# A nanobody against an integration host factor-like domain

The surface covered by the binder was an arginine-rich helix and its flanking loops on the integration host factor-like helix-two turn-helix domain-containing protein of an Actinomycetes bacterium. The binder was a 117-residue nanobody. All structures and binding effects described here came from computation, not experiment.

Target sequence: MSPALLTELRHEIASLCRQIASGQRSFVSLISLSESSRTAAESYVYVVKALEAEPRIGKVRARRIMTDIGIAERCNIGSLTAHQVEQLKAALHS

Starting nanobody sequence: QVQLVESGGGLVQSGDSLRLSCTASGRISDFGILGWYRQAPGKRRELVADIESSGRTYYADSVKGRFTISRDNTKDTVYLQMNSLKPEDTAVYYCNAFDGRSREDYWGKGTQVTVSS

This is the structural model for those sequences.
């Protein structure tokens, strides 16, 4: 992947996290996308970064949730299993 | 290492109240989240309630409106006030302290709560 493409991907990931932080998008909507519907940014963003961007979650809560489910710190959204997606949805509806 | 000691469990009747206490051997202000989990026979340990250092609280849907978590940093103690207890609340209740920076968990040994009809 070229340096220009990596730079573009990083900017798209940052934009995605800002959209979640502003309430424009939700973490639940992101993890609910089918694999074929995700952009590269939506697939490669770390679960922890997308989750901590939620206004009501933050860094400590995100890591609490991930630790309870057993999701690794460097797990990407695109690498979540269907079971992990359901566990995340359940944790966030509380 | 931090040690957590729960107290206040027991056998009560449906509708009764209990207050659980968890006293830490170290400063509870050092942890980002303090909480109560429970485990009924044959089930996985589940989050009941927790409280962040900011004071923000979370409750499982099954206990909302009935249970209240609180903390006293001067006594290094976290509390769970359990009102309107139901047989479904029967479980071993565990105190937890979580350091979000390191993702380290500290657990108490648990206190039994049994609610008879």
């Amino acid at each position: 992947m070229s340096p220009a493409l990596l730079t573009e991907l990083r900017h798209e990931i940052a934009s995605l996290c800002r959209q979640i932080a502003s309430g424009q998008r939700s973490f639940v909507s992101l993890i609910s996308l089918s694999e074929s519907s995700r952009t590269a940014a939506e697939s490669y963003v770390y679960v922890v970064k997308a989750l901590e961007a939620e206004p009501r979650i933050g860094k400590v809560r995100a890591r609490r949730i991930m630790t309870d489910i057993g999701i690794a710190e460097r797990c990407n959204i695109g690498s979540l299993t269907a079971h992990q997606v359901e566990q995340l949805k359940a944790a966030l509806h509380s | 290492q931090v040690q957590l000691v729960e107290s206040g469990g027991g056998l009560v009747q449906s509708g009764d109240s209990l207050r659980l206490s968890c006293t830490a051997s170290g400063r509870i202000s050092d942890f980002g989240i303090l909480g109560w989990y429970r485990q009924a026979p044959g089930k996985r340990r589940e989050l009941v309630a927790d409280i962040e250092s900011s004071g923000r609280t979370y409750y499982a849907d099954s206990v909302k409106g009935r249970f209240t978590i609180s903390r006293d940093n001067t006594k290094d103690t976290v509390y769970l006030q359990m009102n309107s207890l139901k047989p479904e609340d029967t479980a071993v209740y565990y105190c937890n302290a979580f350091d979000g920076r390191s993702r380290e968990d500290y657990w108490g040994k648990g206190t039994q709560v049994t609610v008879s009809s």

Residues were numbered sequentially along each chain, not by an antibody scheme. All substitutions were in the binder, and each design was compared with the template, meaning the best design up to that point.

## CDR3 and the target helix

Were the binder to take on F98→S, the predicted result would be a large loss of binding. In the template, F98 of CDR3 lay against target R63, R64 and T67. The serine variant could not be placed reliably on the target. Arginine offers a hydrocarbon stem and a flat guanidinium group for a ring to rest on, and serine was probably too small and polar to use either.

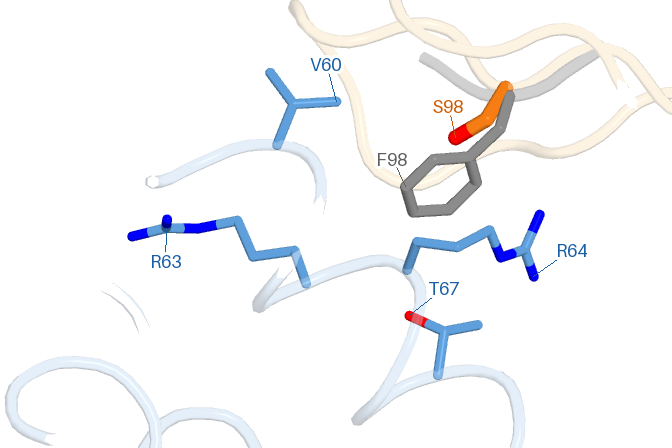
F98→S overlaid on the template pose, with the old side chain in gray, the new one in orange and target V60, R63, R64 and T67 in blue. These views use one predicted model apiece and draw its polar contacts as dashes; the discussion ignores those that don't recur across predictions.

With F98→H, predicted affinity fell sharply. No dependable model of the complex emerged. Histidine retained a flat ring, but a smaller and more polar one, suggesting that aromaticity alone was not enough against target R63, R64 and T67.

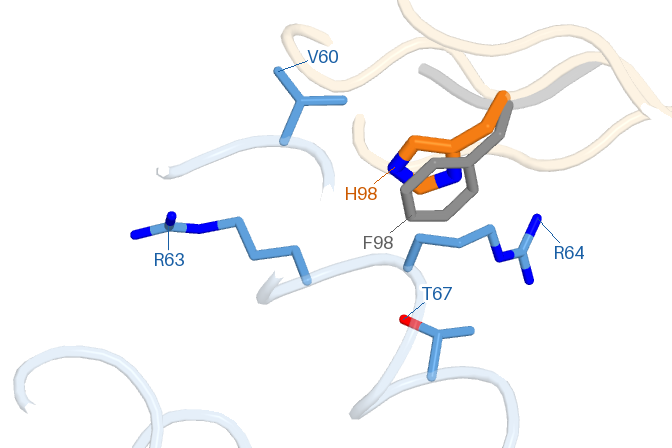
F98→H overlaid on the template pose, beside target R63, R64 and T67.

For the F98→Y variant, the computed verdict was a severely impaired binder. Tyrosine added only a hydroxyl to the ring that had covered target R63, R64 and T67, yet the binding mode became uncertain. The site may have lacked room or a hydrogen-bond partner for that group.

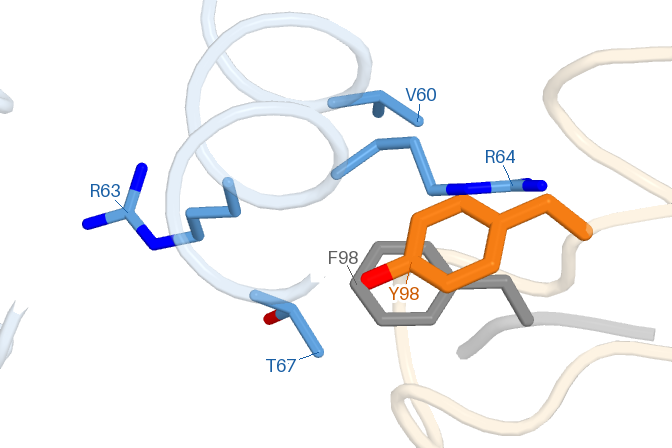
F98→Y with target V60, R63, R64 and T67.

The pair N96→Y and F98→L was predicted to be strongly unfavorable. Binder N96 had hydrogen-bonded to target R64, which also supported the binder's F98 ring, and the new contacts could not be established. Crowding by tyrosine or the loss of a flat face with leucine could have been responsible. The starting design remained the template.

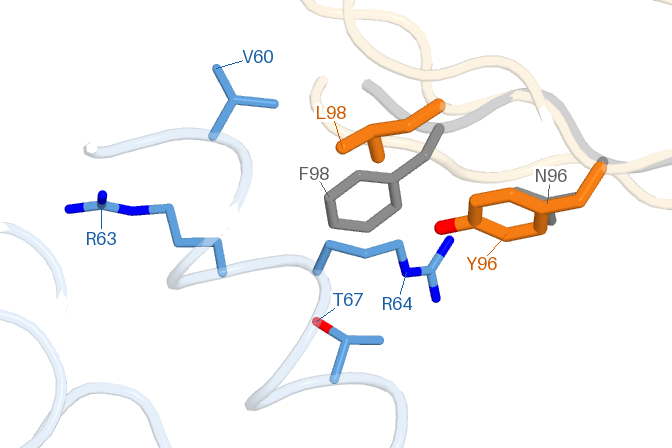
N96→Y and F98→L overlaid on the template pose, near target R63, R64 and T67.

## CDR2 and the neighboring loops

Were the binder to acquire E52→Y, R56→N, Y58→Q and F98→Y, a loss of binding would be expected. Binder E52 had packed against target R61 and formed a salt bridge with it, while binder Y58 only grazed it. Binder R56 had hydrogen-bonded to the backbone of target R56 and I57. The penalty was smaller than for F98→Y alone, but without a reliable complex the contacts could not explain why.

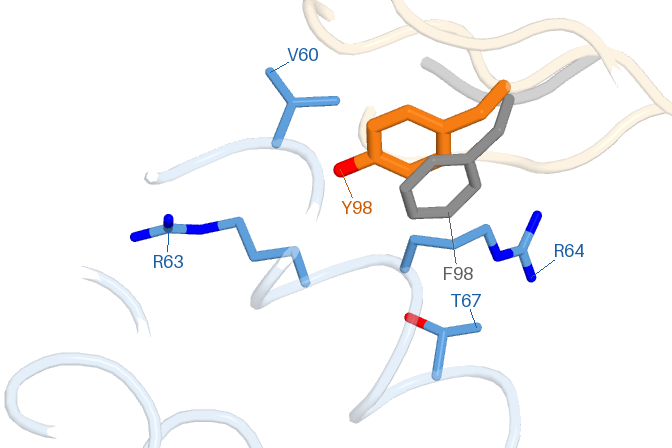
The F98→Y substitution of this design overlaid on the template pose, with target R63, R64 and T67.

With G32→L, R56→L, Y58→K and Y59→P, modelled affinity dropped steeply. Apart from binder R56, the replaced residues had made only glancing contact: G32 with target V60, Y58 with target R61 and Y59 with target S94. The variant had no well-defined placement. Proline may have distorted the strand following the CDR2 turn, or lysine may have been repelled by target R61.

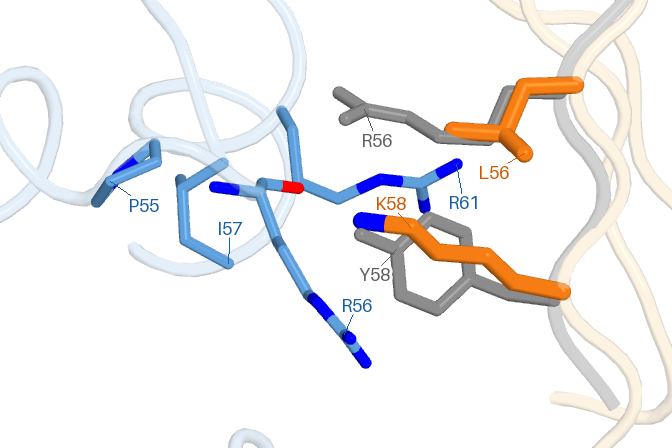
R56→L and Y58→K overlaid on the template pose, with target P55, R56, I57 and R61.

The computed verdict on Y58→N was an improved binder, and this design became the template. Asparagine, like tyrosine before it, only brushed target R61. Elsewhere, binder framework residue Y37 lost its hydrogen bond to target R64 and its packing against target D68. These changes did not account for the gain, although they suggested that those Y37 interactions were dispensable.

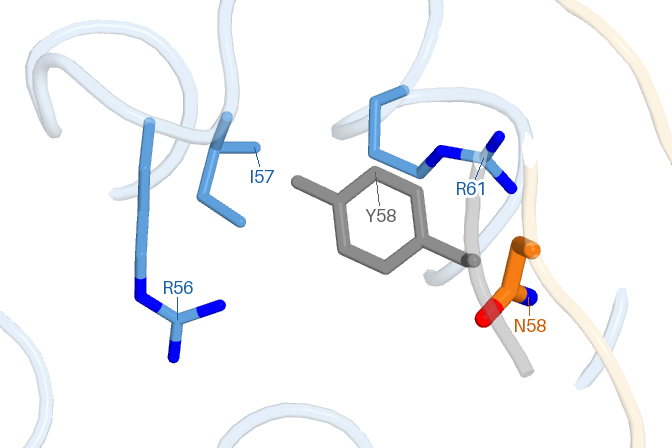
Y58→N with target R56, I57 and R61.

Together, I33→L, R56→I, G100→S and S102→R were favorable in the prediction, and all were carried forward. Binder L33 kept the packing against target V60 and R64 but not R61. Binder S100 rested on target V60 and R63, which glycine had scarcely reached. Binder R56 had held the target backbone while lying close to the like charge of target R61, whereas I56 made no lasting contact. Neither residue at binder position 102 engaged the target steadily.

In addition, binder R103 gained a hydrogen bond to the backbone of target M66. Binder E52 lost its packing on target R61 but kept the salt bridge, and binder N96 lost its hydrogen bond to target R64. Reduced repulsion and the added packing by serine were plausible contributors, but no substitution was tested separately.

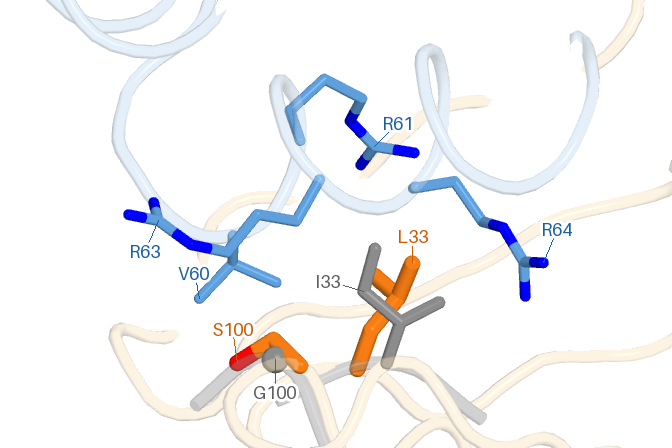
I33→L and G100→S with target V60, R61, R63 and R64.

## Around target R61 and R64

Were this template to take on G32→A, E52→T, N58→F and D99→S, the result would be a large predicted loss of binding. Binder N58 by now packed against target R61, beside the salt bridge from binder E52, while binder G32 skimmed target V60 and binder D99 had no stable partner. No trustworthy complex was obtained. Removing two acidic side chains probably suited this basic surface poorly, though the other substitutions may also have mattered.

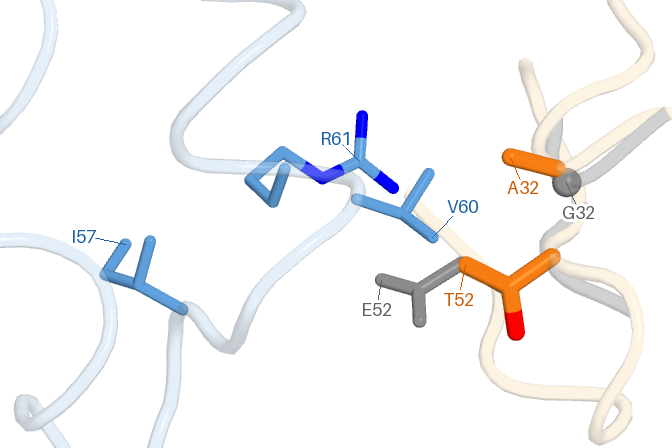
E52→T and G32→A overlaid on the template pose, with target I57, V60 and R61.

With E52→T and S100→G, computed affinity fell far below that of the template, and the binder's position was unresolved. Neutral threonine could not reproduce the salt bridge to target R61, and glycine lacked the side chain that had met target V60 and R63. Either loss could have contributed.

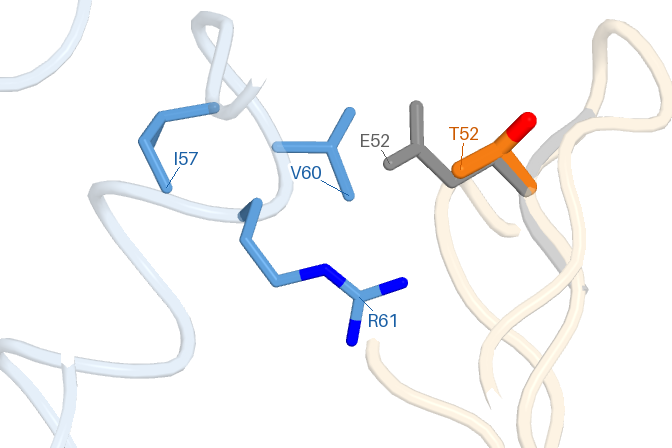
E52→T overlaid on the template pose, beside target I57, V60 and R61.

The variant carrying N58→Q and N96→W was predicted to be a greatly impaired binder. Binder N58 had rested against target R61, and binder N96 had only marginal contact with target R64. The replacements could not be located with confidence. A lightly engaged position need not have spare room, and tryptophan may have crowded target R64, although the longer glutamine could also have fitted poorly.

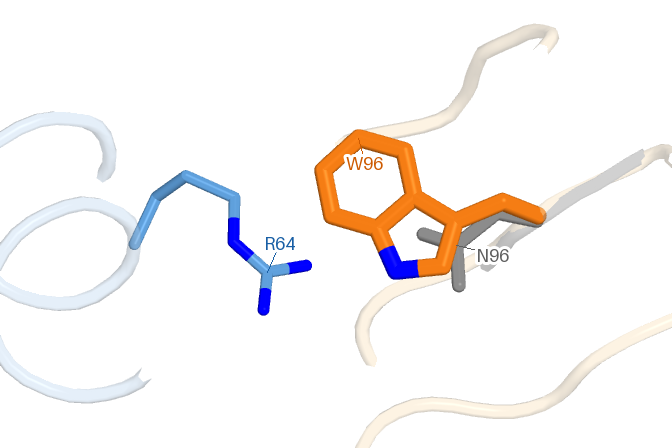
N96→W overlaid on the template pose, next to target R64.

Combining E52→R with F98→M was computed to be highly unfavorable. No credible bound arrangement was found. Arginine put a positive charge where glutamate had paired with target R61, and flexible methionine replaced the ring on target R63, R64 and T67. Both repulsion and poorer packing were possible causes.

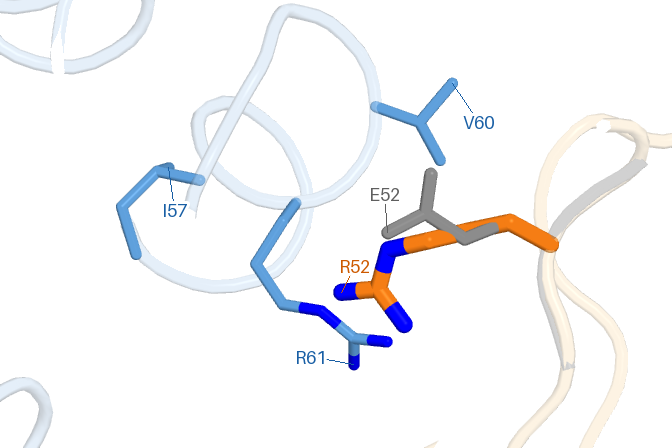
E52→R overlaid on the template pose, with target I57, V60 and R61.

## The CDR1 and CDR3 rim

Were the binder to adopt G32→T and R101→S, a large improvement in binding would be predicted, and this design accordingly became the template. Binder G32 had lightly touched target V60, but T32 made no persistent contact, nor did either residue at binder position 101. Binder R103 lost its packing on target T67. The contacts therefore left the gain unexplained. Removing a positive charge near a basic target may have helped, as may restricting CDR1 flexibility by replacing a glycine.

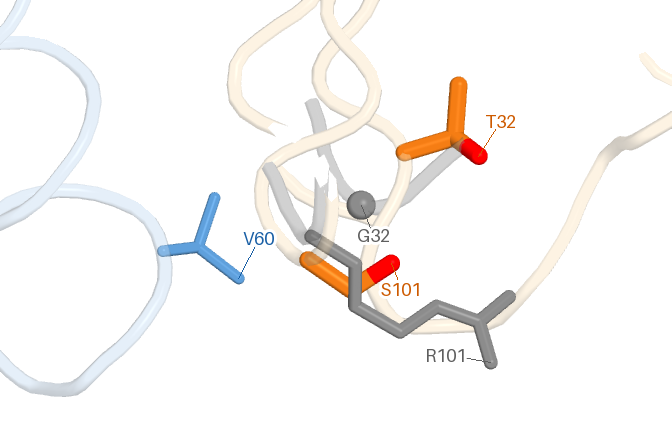
G32→T and R101→S with target V60.

## The central salt bridges and packing

With D50→T and N58→D, expected affinity declined steeply. Binder D50 had formed a salt bridge with target R61, against which binder N58 packed. The variant gave no reliable complex despite its unchanged net charge, suggesting that the location of a carboxylate mattered and that one at position 58 could not stand in for one at 50.

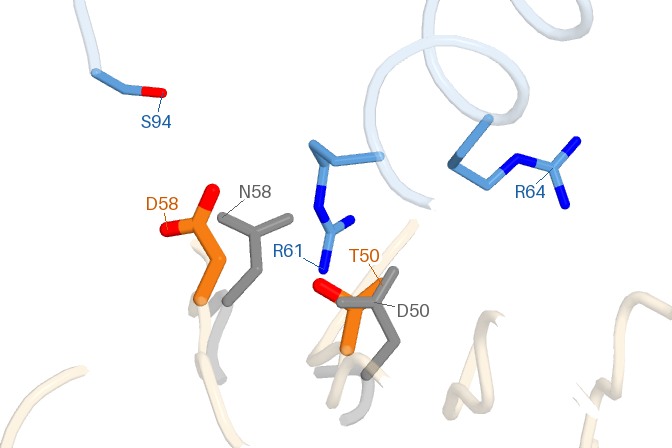
D50→T and N58→D overlaid on the template pose, with target R61, R64 and S94.

For F31→L with F98→Y, the modelled verdict was a much weaker binder. Binder F31 had only grazed target V60, whereas binder F98 still covered target R63, R64 and T67. The new contacts were indeterminate. The result resembled that of F98→Y alone, although a cost from F31→L could not be excluded.

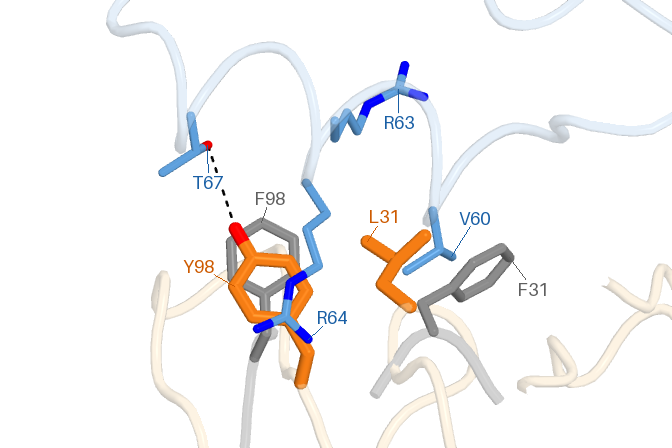
F31→L and F98→Y with target V60, R63, R64 and T67.

The set D50→N, N96→Q, F98→W and S100→G was strongly unfavorable by prediction and yielded no dependable structure. It neutralized a salt-bridge partner of target R61, lengthened a side chain at the edge of target R64, enlarged the ring on the target helix and removed the serine lying against target V60 and R63. These effects could not be separated.

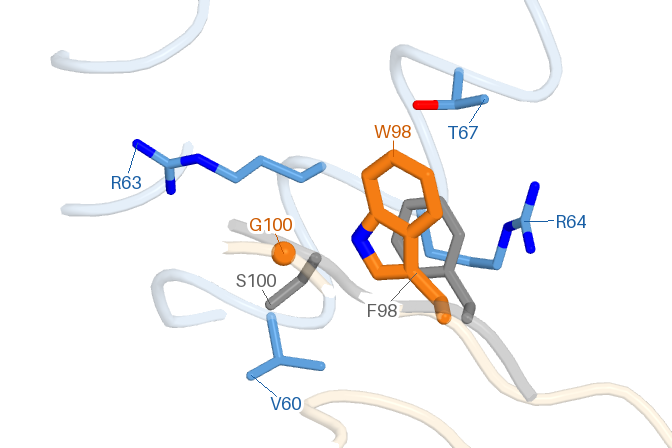
F98→W and S100→G overlaid on the template pose, with target V60, R63, R64 and T67.

## The complete interface

The best design carried G32→T, I33→L, R56→I, Y58→N, G100→S, R101→S and S102→R. It was predicted to bind far better than the starting nanobody, and its interface was modelled with confidence.

Final sequence: QVQLVESGGGLVQSGDSLRLSCTASGRISDFTLLGWYRQAPGKRRELVADIESSGITNYADSVKGRFTISRDNTKDTVYLQMNSLKPEDTAVYYCNAFDSSRREDYWGKGTQVTVSS

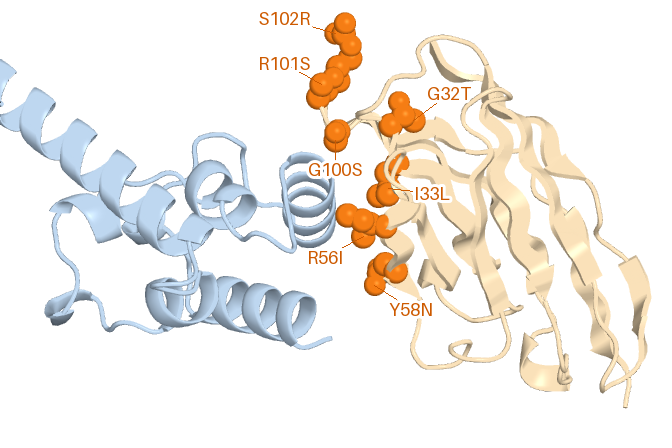
The final complex, with the target in pale blue, the binder in pale orange and the side chains that differ from the start as orange spheres.

The predictions favored a binder that both paired with the charges of the target's arginines and packed against their side chains. In the final model, the binder's acidic D50 and E52 formed salt bridges with target R61, as its D105 did with target R64. Binder F98 lay on target R63, R64 and T67, and phenylalanine was preferred there over serine, histidine and tyrosine. Leucine, methionine and tryptophan also fared poorly, though only tested alongside other substitutions.

Around this core, the binder's aliphatic L33 met target V60, R61 and R64, its compact polar N58 met target R61, and its small S100 met target V60 and R63. Binder R103 packed against target R63 and M66, hydrogen-bonded to target T67 and the I71 backbone, and formed a salt bridge with target E73. Binder R103 and D105 were never varied, so their importance was inferred from contacts alone.

The predictions disfavored every design that replaced binder F98, removed the acid at position 50 or 52, or enlarged N96, although the last two kinds of change were never isolated. They favored keeping that core and adjusting its periphery, where the gains included designs that dropped binder R56 or R101. Because one of those also introduced R102, the likely lesson was to avoid positive charge near the target's arginines rather than throughout the binder.